# Stepwise mutation of a nanobody against a Mesorhizobium YbjP/YqhG family protein

The site on this Mesorhizobium YbjP/YqhG family protein mixes acidic side chains with hydrophobic ones and glycines, mostly in loops. A binder has to cover the nonpolar patches without leaving carboxylates or backbone groups buried and unpaired. All structures and binding effects described here were computed, and none was measured.

Target sequence: MKTLSGPLLALAALLSQPAWAGPAADAVGYFYAEGIGMEADESSRDRFTGPARAYLDASDRAFDEREEICLDFGLAVDGQDFDPTEIASTLELDEAANDGAAIVVARFTNFGQPREIEWTLVEENGAWKVADIANEAAGWRVSQFVCE

Starting nanobody (VHH): QVQLQESGGGLVQAGGSLRLSCAASGGSIKFMSMAWFRQAPGKAREFAAGINWDGDYTDYEDSVKGRFTISRDNAKNTMYLQMNSLKPEDTAVYYCAAPRTSFLWRNFGEKYFNYWGKGTQVTVSS

Computed backbone of the complex, before any changes:
């Protein structure tokens, strides 16, 4: 009598699994987990492209060369303060990707206040990079920022 | 570029006090959150105290709360740490730190700080 050699695969399929976030959502999720608060840091610069990278580069030059402040809040959290445990426990990422471009909407609470941040990404050389960030409810978008 | 220099360390008996200074040069700390970190022998460097750029928010590691007071004098481009009721466990090299970017975070994790002083030794004898 033959015995089935793979019963454990059928049991694993019965467990409820969370929805998989896409690769653009993973790139955004970094800034709500390991990279929280690190948008402007030099170690994160290669995660940015287009207008977002250009703005961050300009912000660095303004500070280094002129002691001028262009960026004075955290883009991912839309604030100067955050509770990383609350954000991690409430974060939802919704990805809409098409042909090397993506929009990712991050929804979370911070100090009990709901936030919704829109991330625009493009795929470059096999990596998803952030091209723009916005909070439409608060009325800002990085691609519209000016830093001389 | 901002350069940071600590001073005021030394040898003190338990129960004593020291005041550390962090003098900045080559740039202004006026718009920077600042912090003190400390590294005890054989341990990782850890947060001790932090202050935001205008001084209206401070935070302390639990073991120093109530004993240490962080302050700043932007006109003198200097940050301070008043350390009272010192314990042998407070023995460490103390570092002042500042971020490269200007935006303020109440989260004073080491990863947010780019400019570091060379450190000043504090030794608390029993």
């Amino acid at each position: 009598m033959k015995t089935l050699s793979g019963p454990l695969l059928a049991l694993a399929a019965l467990l409820s699994q969370p929805a998989w976030a896409g690769p653009a959502a993973d790139a955004v999720g970094y800034f709500y987990a390991e990279g929280i608060g690190m948008e402007a840091d030099e170690s994160s610069r290669d995660r940015f492209t287009g207008p977002a990278r250009a703005y961050l580069d300009a912000s660095d030059r303004a500070f280094d060369e002129r002691e001028e402040i262009c960026l004075d809040f955290g883009l991912a959290v839309d604030g100067q303060d955050f509770d990383p445990t609350e954000i991690a426990s409430t974060l939802e990422l919704d990805e809409a990707a098409n042909d090397g471009a993506a929009i990712v909407v991050a929804r979370f609470t911070n100090f009990g206040q709901p936030r919704e941040i829109e991330w625009t990404l493009v795929e470059e050389n096999g990596a998803w990079k952030v091209a723009d960030i916005a909070n439409e409810a608060a009325g800002w978008r990085v691609s519209q920022f000016v830093c001389e | 570029q901002v350069q940071l220099q600590e001073s005021g360390g030394g040898l003190v008996q338990a129960g004593g006090s020291l005041r550390l200074s962090c003098a900045a040069s080559g740039g202004s700390i006026k718009f920077m959150s600042m912090a003190w970190f400390r590294q005890a022998p054989g341990k990782a460097r850890e947060f001790a105290a932090g202050i935001n750029w205008d001084g209206d928010y401070t935070d302390y590691e639990d073991s120093v709360k109530g004993r240490f007071t962080i302050s700043r004098d932007n006109a003198k481009n200097t940050m301070y740490l008043q350390m009272n009721s010192l314990k042998p466990e407070d023995t460490a090299v103390y570092y002042c730190a500042a971020p490269r970017t200007s935006f303020l975070w109440r989260n004073f994790g080491e990863k947010y700080f780019n400019y570091w002083g060379k450190g000043t030794q504090v030794t608390v004898s029993s």

Residues are numbered sequentially along each chain, without an antibody numbering scheme. Mutations were all in the binder, and each step was compared with the parent sequence, the best design up to that point.

## 1. F31->I + L104->G

F31->I + L104->G was predicted to boost binding. In CDR1, F31 had rested on target I69 alone, whereas I31 also reached F63 and E67. In CDR3, position 104 only grazed target Q80 with either residue, while binder F103 gained contact with target L71. The smaller residues may have allowed a closer fit, though neither was tested alone. Both entered the parent sequence.

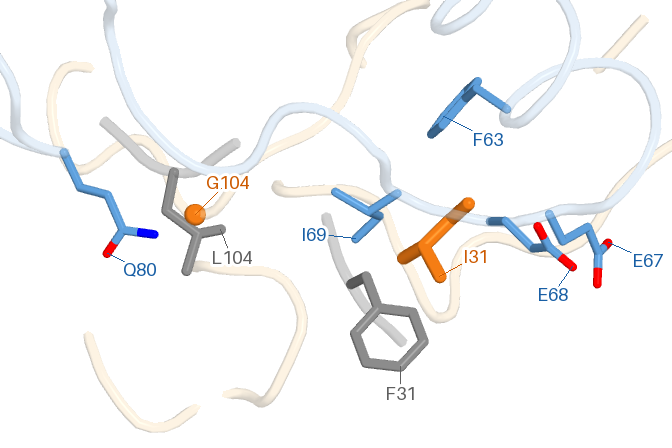
F31->I + L104->G with target F63, E67, E68, I69 and Q80; old side chains are gray, new ones orange and target residues blue. The close-ups each come from a single predicted structure, whose polar contacts are dashed; some don't hold up in repeat predictions, and the text doesn't count them.

## 2. I31->Y

With I31->Y, the modelled interaction got weaker. Tyrosine lost the isoleucine's contacts with target F63, E67 and I69 and found no lasting replacement. Together with step 1, this suggested that a compact aliphatic group fitted here more easily than a ring. I31 was kept.

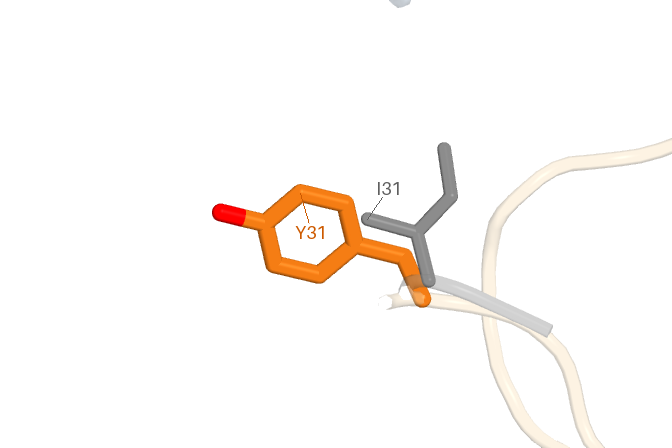
I31->Y, with the old binder overlaid on the new pose and no target residue near enough to draw.

## 3. R100->Y + F103->Y

R100->Y + F103->Y brought a large predicted loss. Binder R100 had formed salt bridges with target E42, D60 and D64, and F103 had lain against target A40, L71, D72 and F73. The variant could not be placed reliably, so its contacts were unknown. Removing a cation from an acidic cluster was a plausible cause, as was burying a new hydroxyl at 103. Neither mutation was retained.

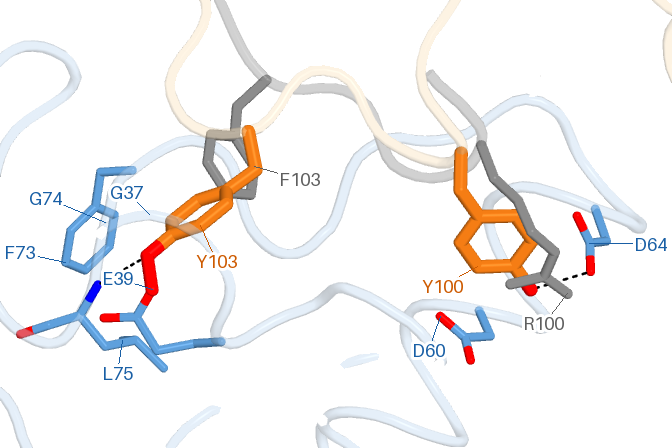
R100->Y + F103->Y with target G37, E39, D60, D64, F73, G74 and L75.

## 4. G27->Y

G27->Y was predicted to be advantageous. The CDR1 glycine had made no persistent contact, but Y27 leaned on target F63 and hydrogen-bonded through its backbone to E67. Binder I31 gave up F63 and E67, and S102 also left F63, while R100 moved against it. An aromatic partner probably covered this helical phenylalanine well enough to offset the losses. Y27 was carried forward.

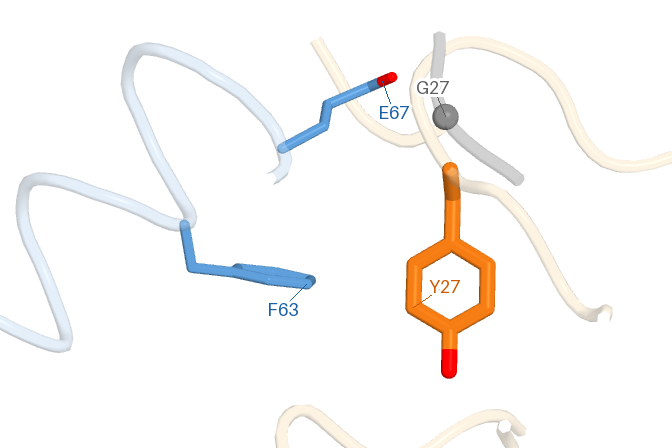
G27->Y with target F63 and E67, the old binder overlaid on the new pose.

## 5. F103->W

The modelled interaction got stronger with F103->W. Phenylalanine had by then been touching target F73, G74 and Q80. Tryptophan held these and added A40, L71 and D72, so the broader indole appeared to fill the space between the target loops more completely. W103 joined the parent sequence.

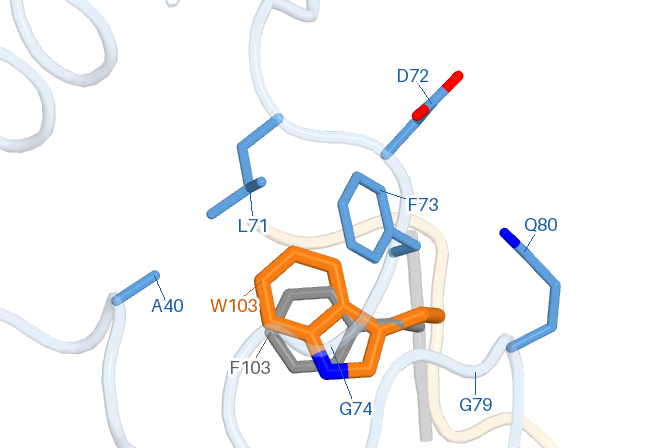
F103->W with target A40, L71, D72, F73, G74, G79 and Q80.

## 6. Y112->R

Y112->R was predicted to diminish binding. Binder Y112 had hydrogen-bonded to the backbone of target I36 and lain across G37, M38 and F82. Arginine bonded to the G37 backbone instead, still touched G37 and F82, and lost M38. It gained no salt bridge, and this largely nonpolar patch probably favored the ring. Y112 stayed.

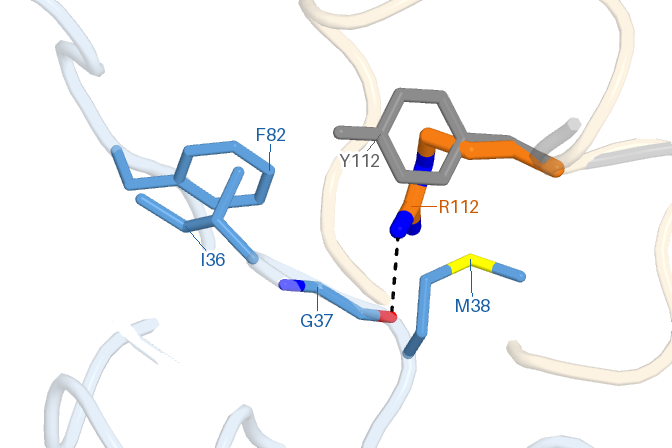
Y112->R with target I36, G37, M38 and F82.

## 7. S33->P + N107->H

S33->P + N107->H was predicted to be tolerated, ranking about level with the parent sequence. Binder position 33 stayed clear of the target. H107 preserved the asparagine's hydrogen bonds to target D81 and the F82 backbone, and extended its packing from F82 to P84. Elsewhere, binder M32 gained target I69, but R106 lost its backbone bond to D81 and Y112 left F82. These changes may have cancelled, and the pair was not adopted.

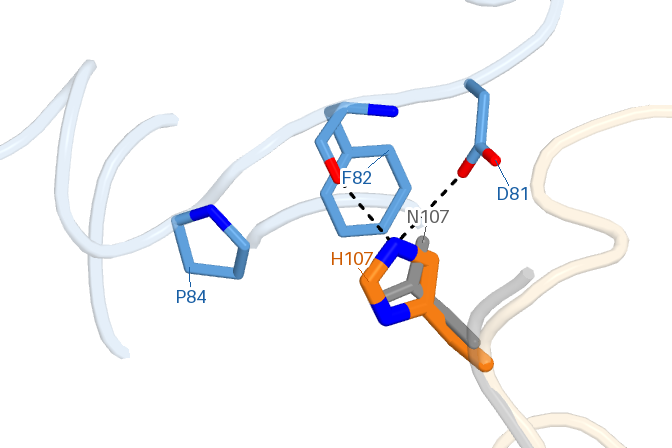
N107->H with target D81, F82 and P84.

## 8. S102->Y + W103->F

S102->Y + W103->F ranked far lower. Binder S102 had only skimmed the target, and Y102 settled against target D72. However, F103 merely brushed G74, losing the tryptophan's broad footprint, and the R106–D81 and Y112–F82 binder–target contacts disappeared. Phenylalanine had made more extensive contact before step 5, so the neighboring tyrosine may have displaced it. The parent sequence stood.

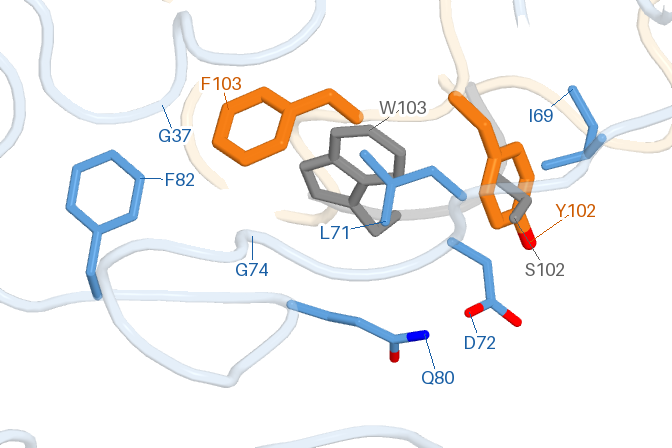
S102->Y + W103->F with target G37, I69, L71, D72, G74, Q80 and F82.

## 9. Y27->F + K111->Y

Y27->F + K111->Y was predicted to be severely damaging. Binder Y27 had covered target F63, and K111 had lain along target M38 while hydrogen-bonding to the E34 backbone. No dependable binding geometry emerged for the variant. Losing the flexible lysine donor seemed the greater chemical change, but a role for the Y27 hydroxyl could not be excluded. Both mutations were dropped.

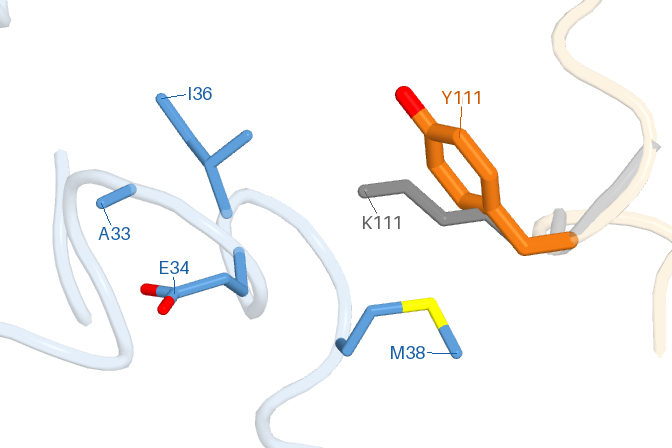
K111->Y with target A33, E34, I36 and M38, the variant overlaid on the earlier design's pose.

## 10. S102->E + G104->K

A large predicted loss followed S102->E + G104->K. Binder G104 had come to share a backbone-to-backbone hydrogen bond with target Q80, which K104 only grazed. E102 sat loosely by target I69 and D72, and binder R106 and N107 lost their hydrogen bonds to target D81. Repulsion between glutamate and D72, crowding at 104, or both could have been responsible. Neither was kept.

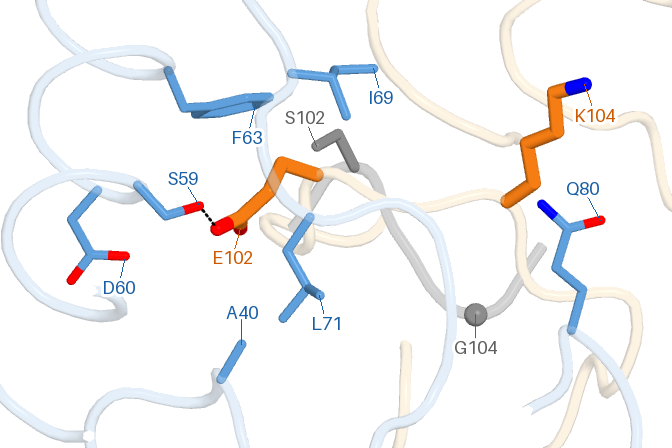
S102->E + G104->K with target A40, S59, D60, F63, I69, L71 and Q80, the old binder overlaid on the new pose.

## 11. N114->H

N114->H left predicted binding about unchanged. The asparagine's hydrogen bond to target D41 gave way to a glancing contact with E42, suggesting that the bond contributed little. The parent sequence retained N114.

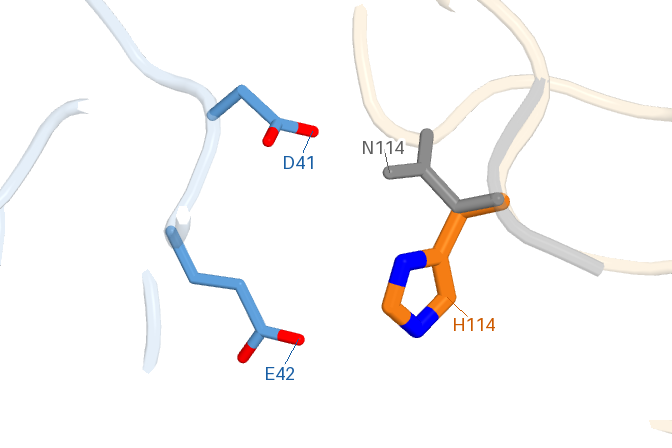
N114->H with target D41 and E42.

## 12. T101->R + N107->H

T101->R + N107->H produced a predicted gain. Binder T101 had scarcely reached target A40, whereas R101 formed a salt bridge with D41. H107 again kept the asparagine's hydrogen bonds and added target P84, and the backbone of binder W105 bonded to target D81. Since H107 had brought no net gain alongside P33, the salt bridge was an attractive explanation, but R101 was never tested alone. Both were carried forward.

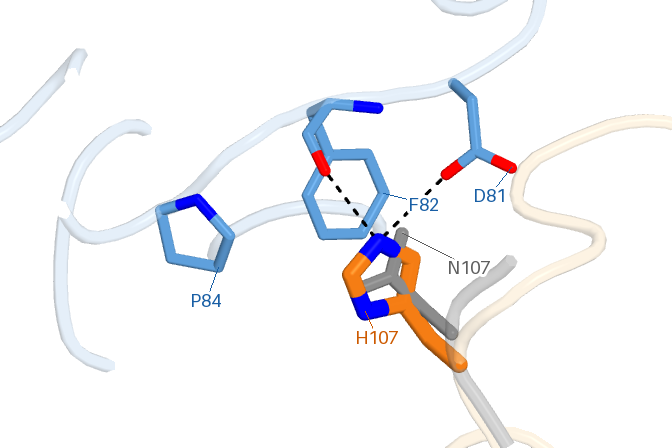
N107->H with target D81, F82 and P84.

## 13. G104->L + H107->V

With G104->L + H107->V, the modelled interaction got much weaker. Both new side chains touched target F82, but the backbone bond from 104 to Q80 was lost, and valine could not replace the histidine's bonds to D81 and the F82 backbone. The binder shifted, with W103 leaving target A40 and L71 and R100 trading D60 for E42. Hydrophobic contact apparently could not compensate for polar pairing along this loop. The pair was discarded.

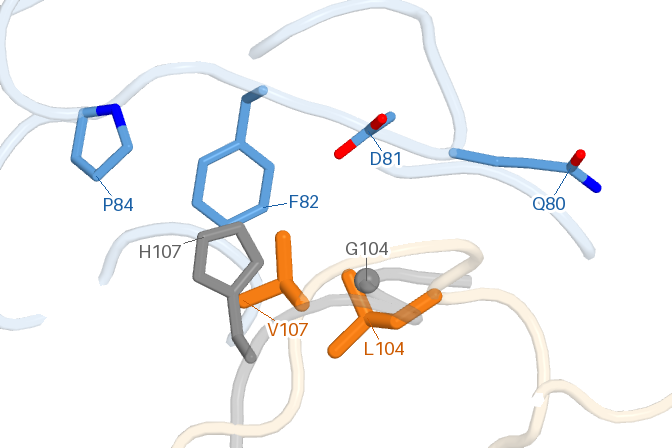
G104->L + H107->V with target Q80, D81, F82 and P84.

## 14. W103->I

W103->I was predicted to diminish binding sharply. Of the tryptophan's target contacts, isoleucine retained only D72 and F73. The binder moved, and although R101 gained a salt bridge to target D60, the backbones of G104, W105 and R106 lost their bonds to target Q80 and D81. The indole therefore seemed both to fill the site and to position the following stretch of CDR3. W103 remained.

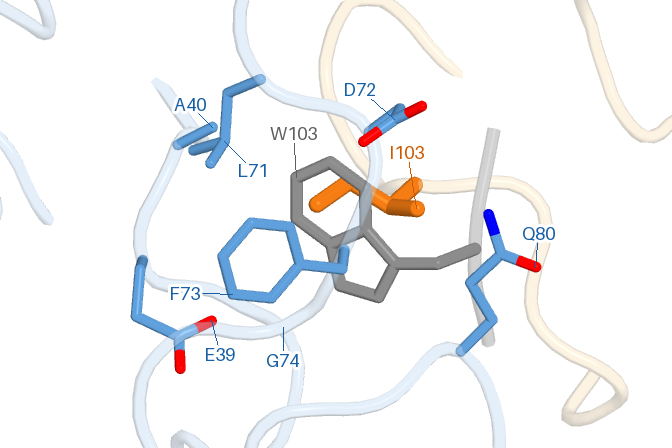
W103->I with target E39, A40, L71, D72, F73, G74 and Q80.

## 15. P99->R + H107->N

P99->R + H107->N ranked far lower. Neither residue at binder position 99 engaged the target, and N107 kept the hydrogen bonds while losing target P84. Binder Y27 and I31 gained interactions with target F63, but Y115 left it, and W103 lost A40 and L71. Asparagine had served at 107 in earlier parent sequences, so removing the proline may have loosened CDR3, although the mutations were not separated. Neither was adopted.

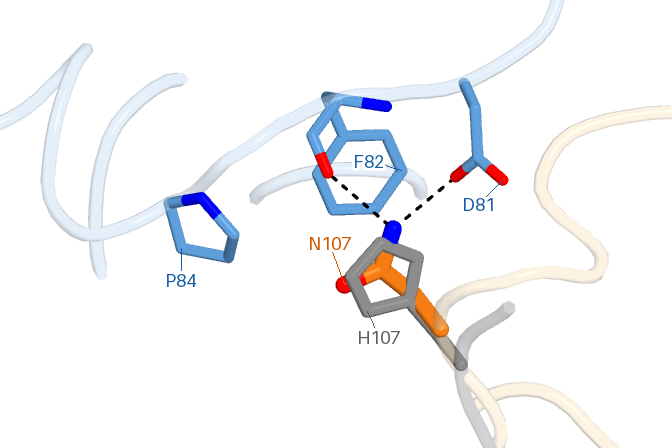
H107->N with target D81, F82 and P84.

## Final design and target preferences

The best design came from step 12 and carried G27->Y + F31->I + T101->R + F103->W + L104->G + N107->H. It ranked far higher than the start, with a confidently predicted interface.

Final sequence: QVQLQESGGGLVQAGGSLRLSCAASGYSIKIMSMAWFRQAPGKAREFAAGINWDGDYTDYEDSVKGRFTISRDNAKNTMYLQMNSLKPEDTAVYYCAAPRRSWGWRHFGEKYFNYWGKGTQVTVSS

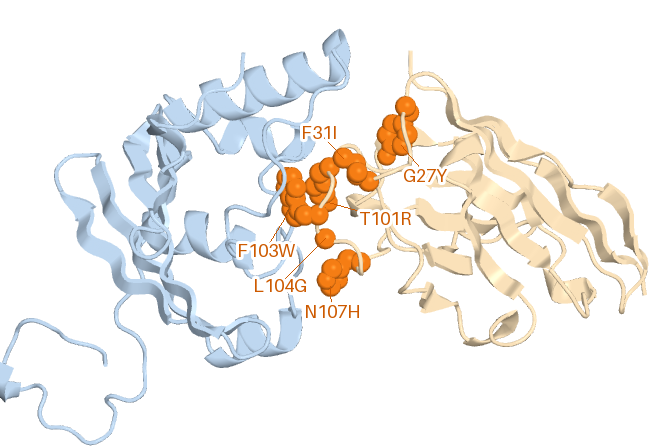
The whole final complex, with the target pale blue, the binder pale orange and side chains that differ from the start as orange spheres.

The predictions favored a large aromatic at binder position 103, best tryptophan, spanning target A40, L71–G74 and Q80. They also favored tyrosine at 27 against target F63, isoleucine at 31 by I69, and tyrosine at 112 over G37, M38 and F82. With less certainty, because these positions changed only in pairs, they favored arginines at 100 and 101 facing target D60, D64 and D41, glycine at 104 against the Q80 backbone, a hydrogen-bonding residue such as histidine at 107 for D81 and F82, lysine at 111 and proline at 99. Position 114 tolerated histidine.

The predictions argued against tyrosine at 31, arginine at 112 and isoleucine at 103. Combinations that put a bulky or acidic residue at 102, restored a side chain at 104, or broke the hydrogen bonds to the target's Q80–F82 loop were also disfavored.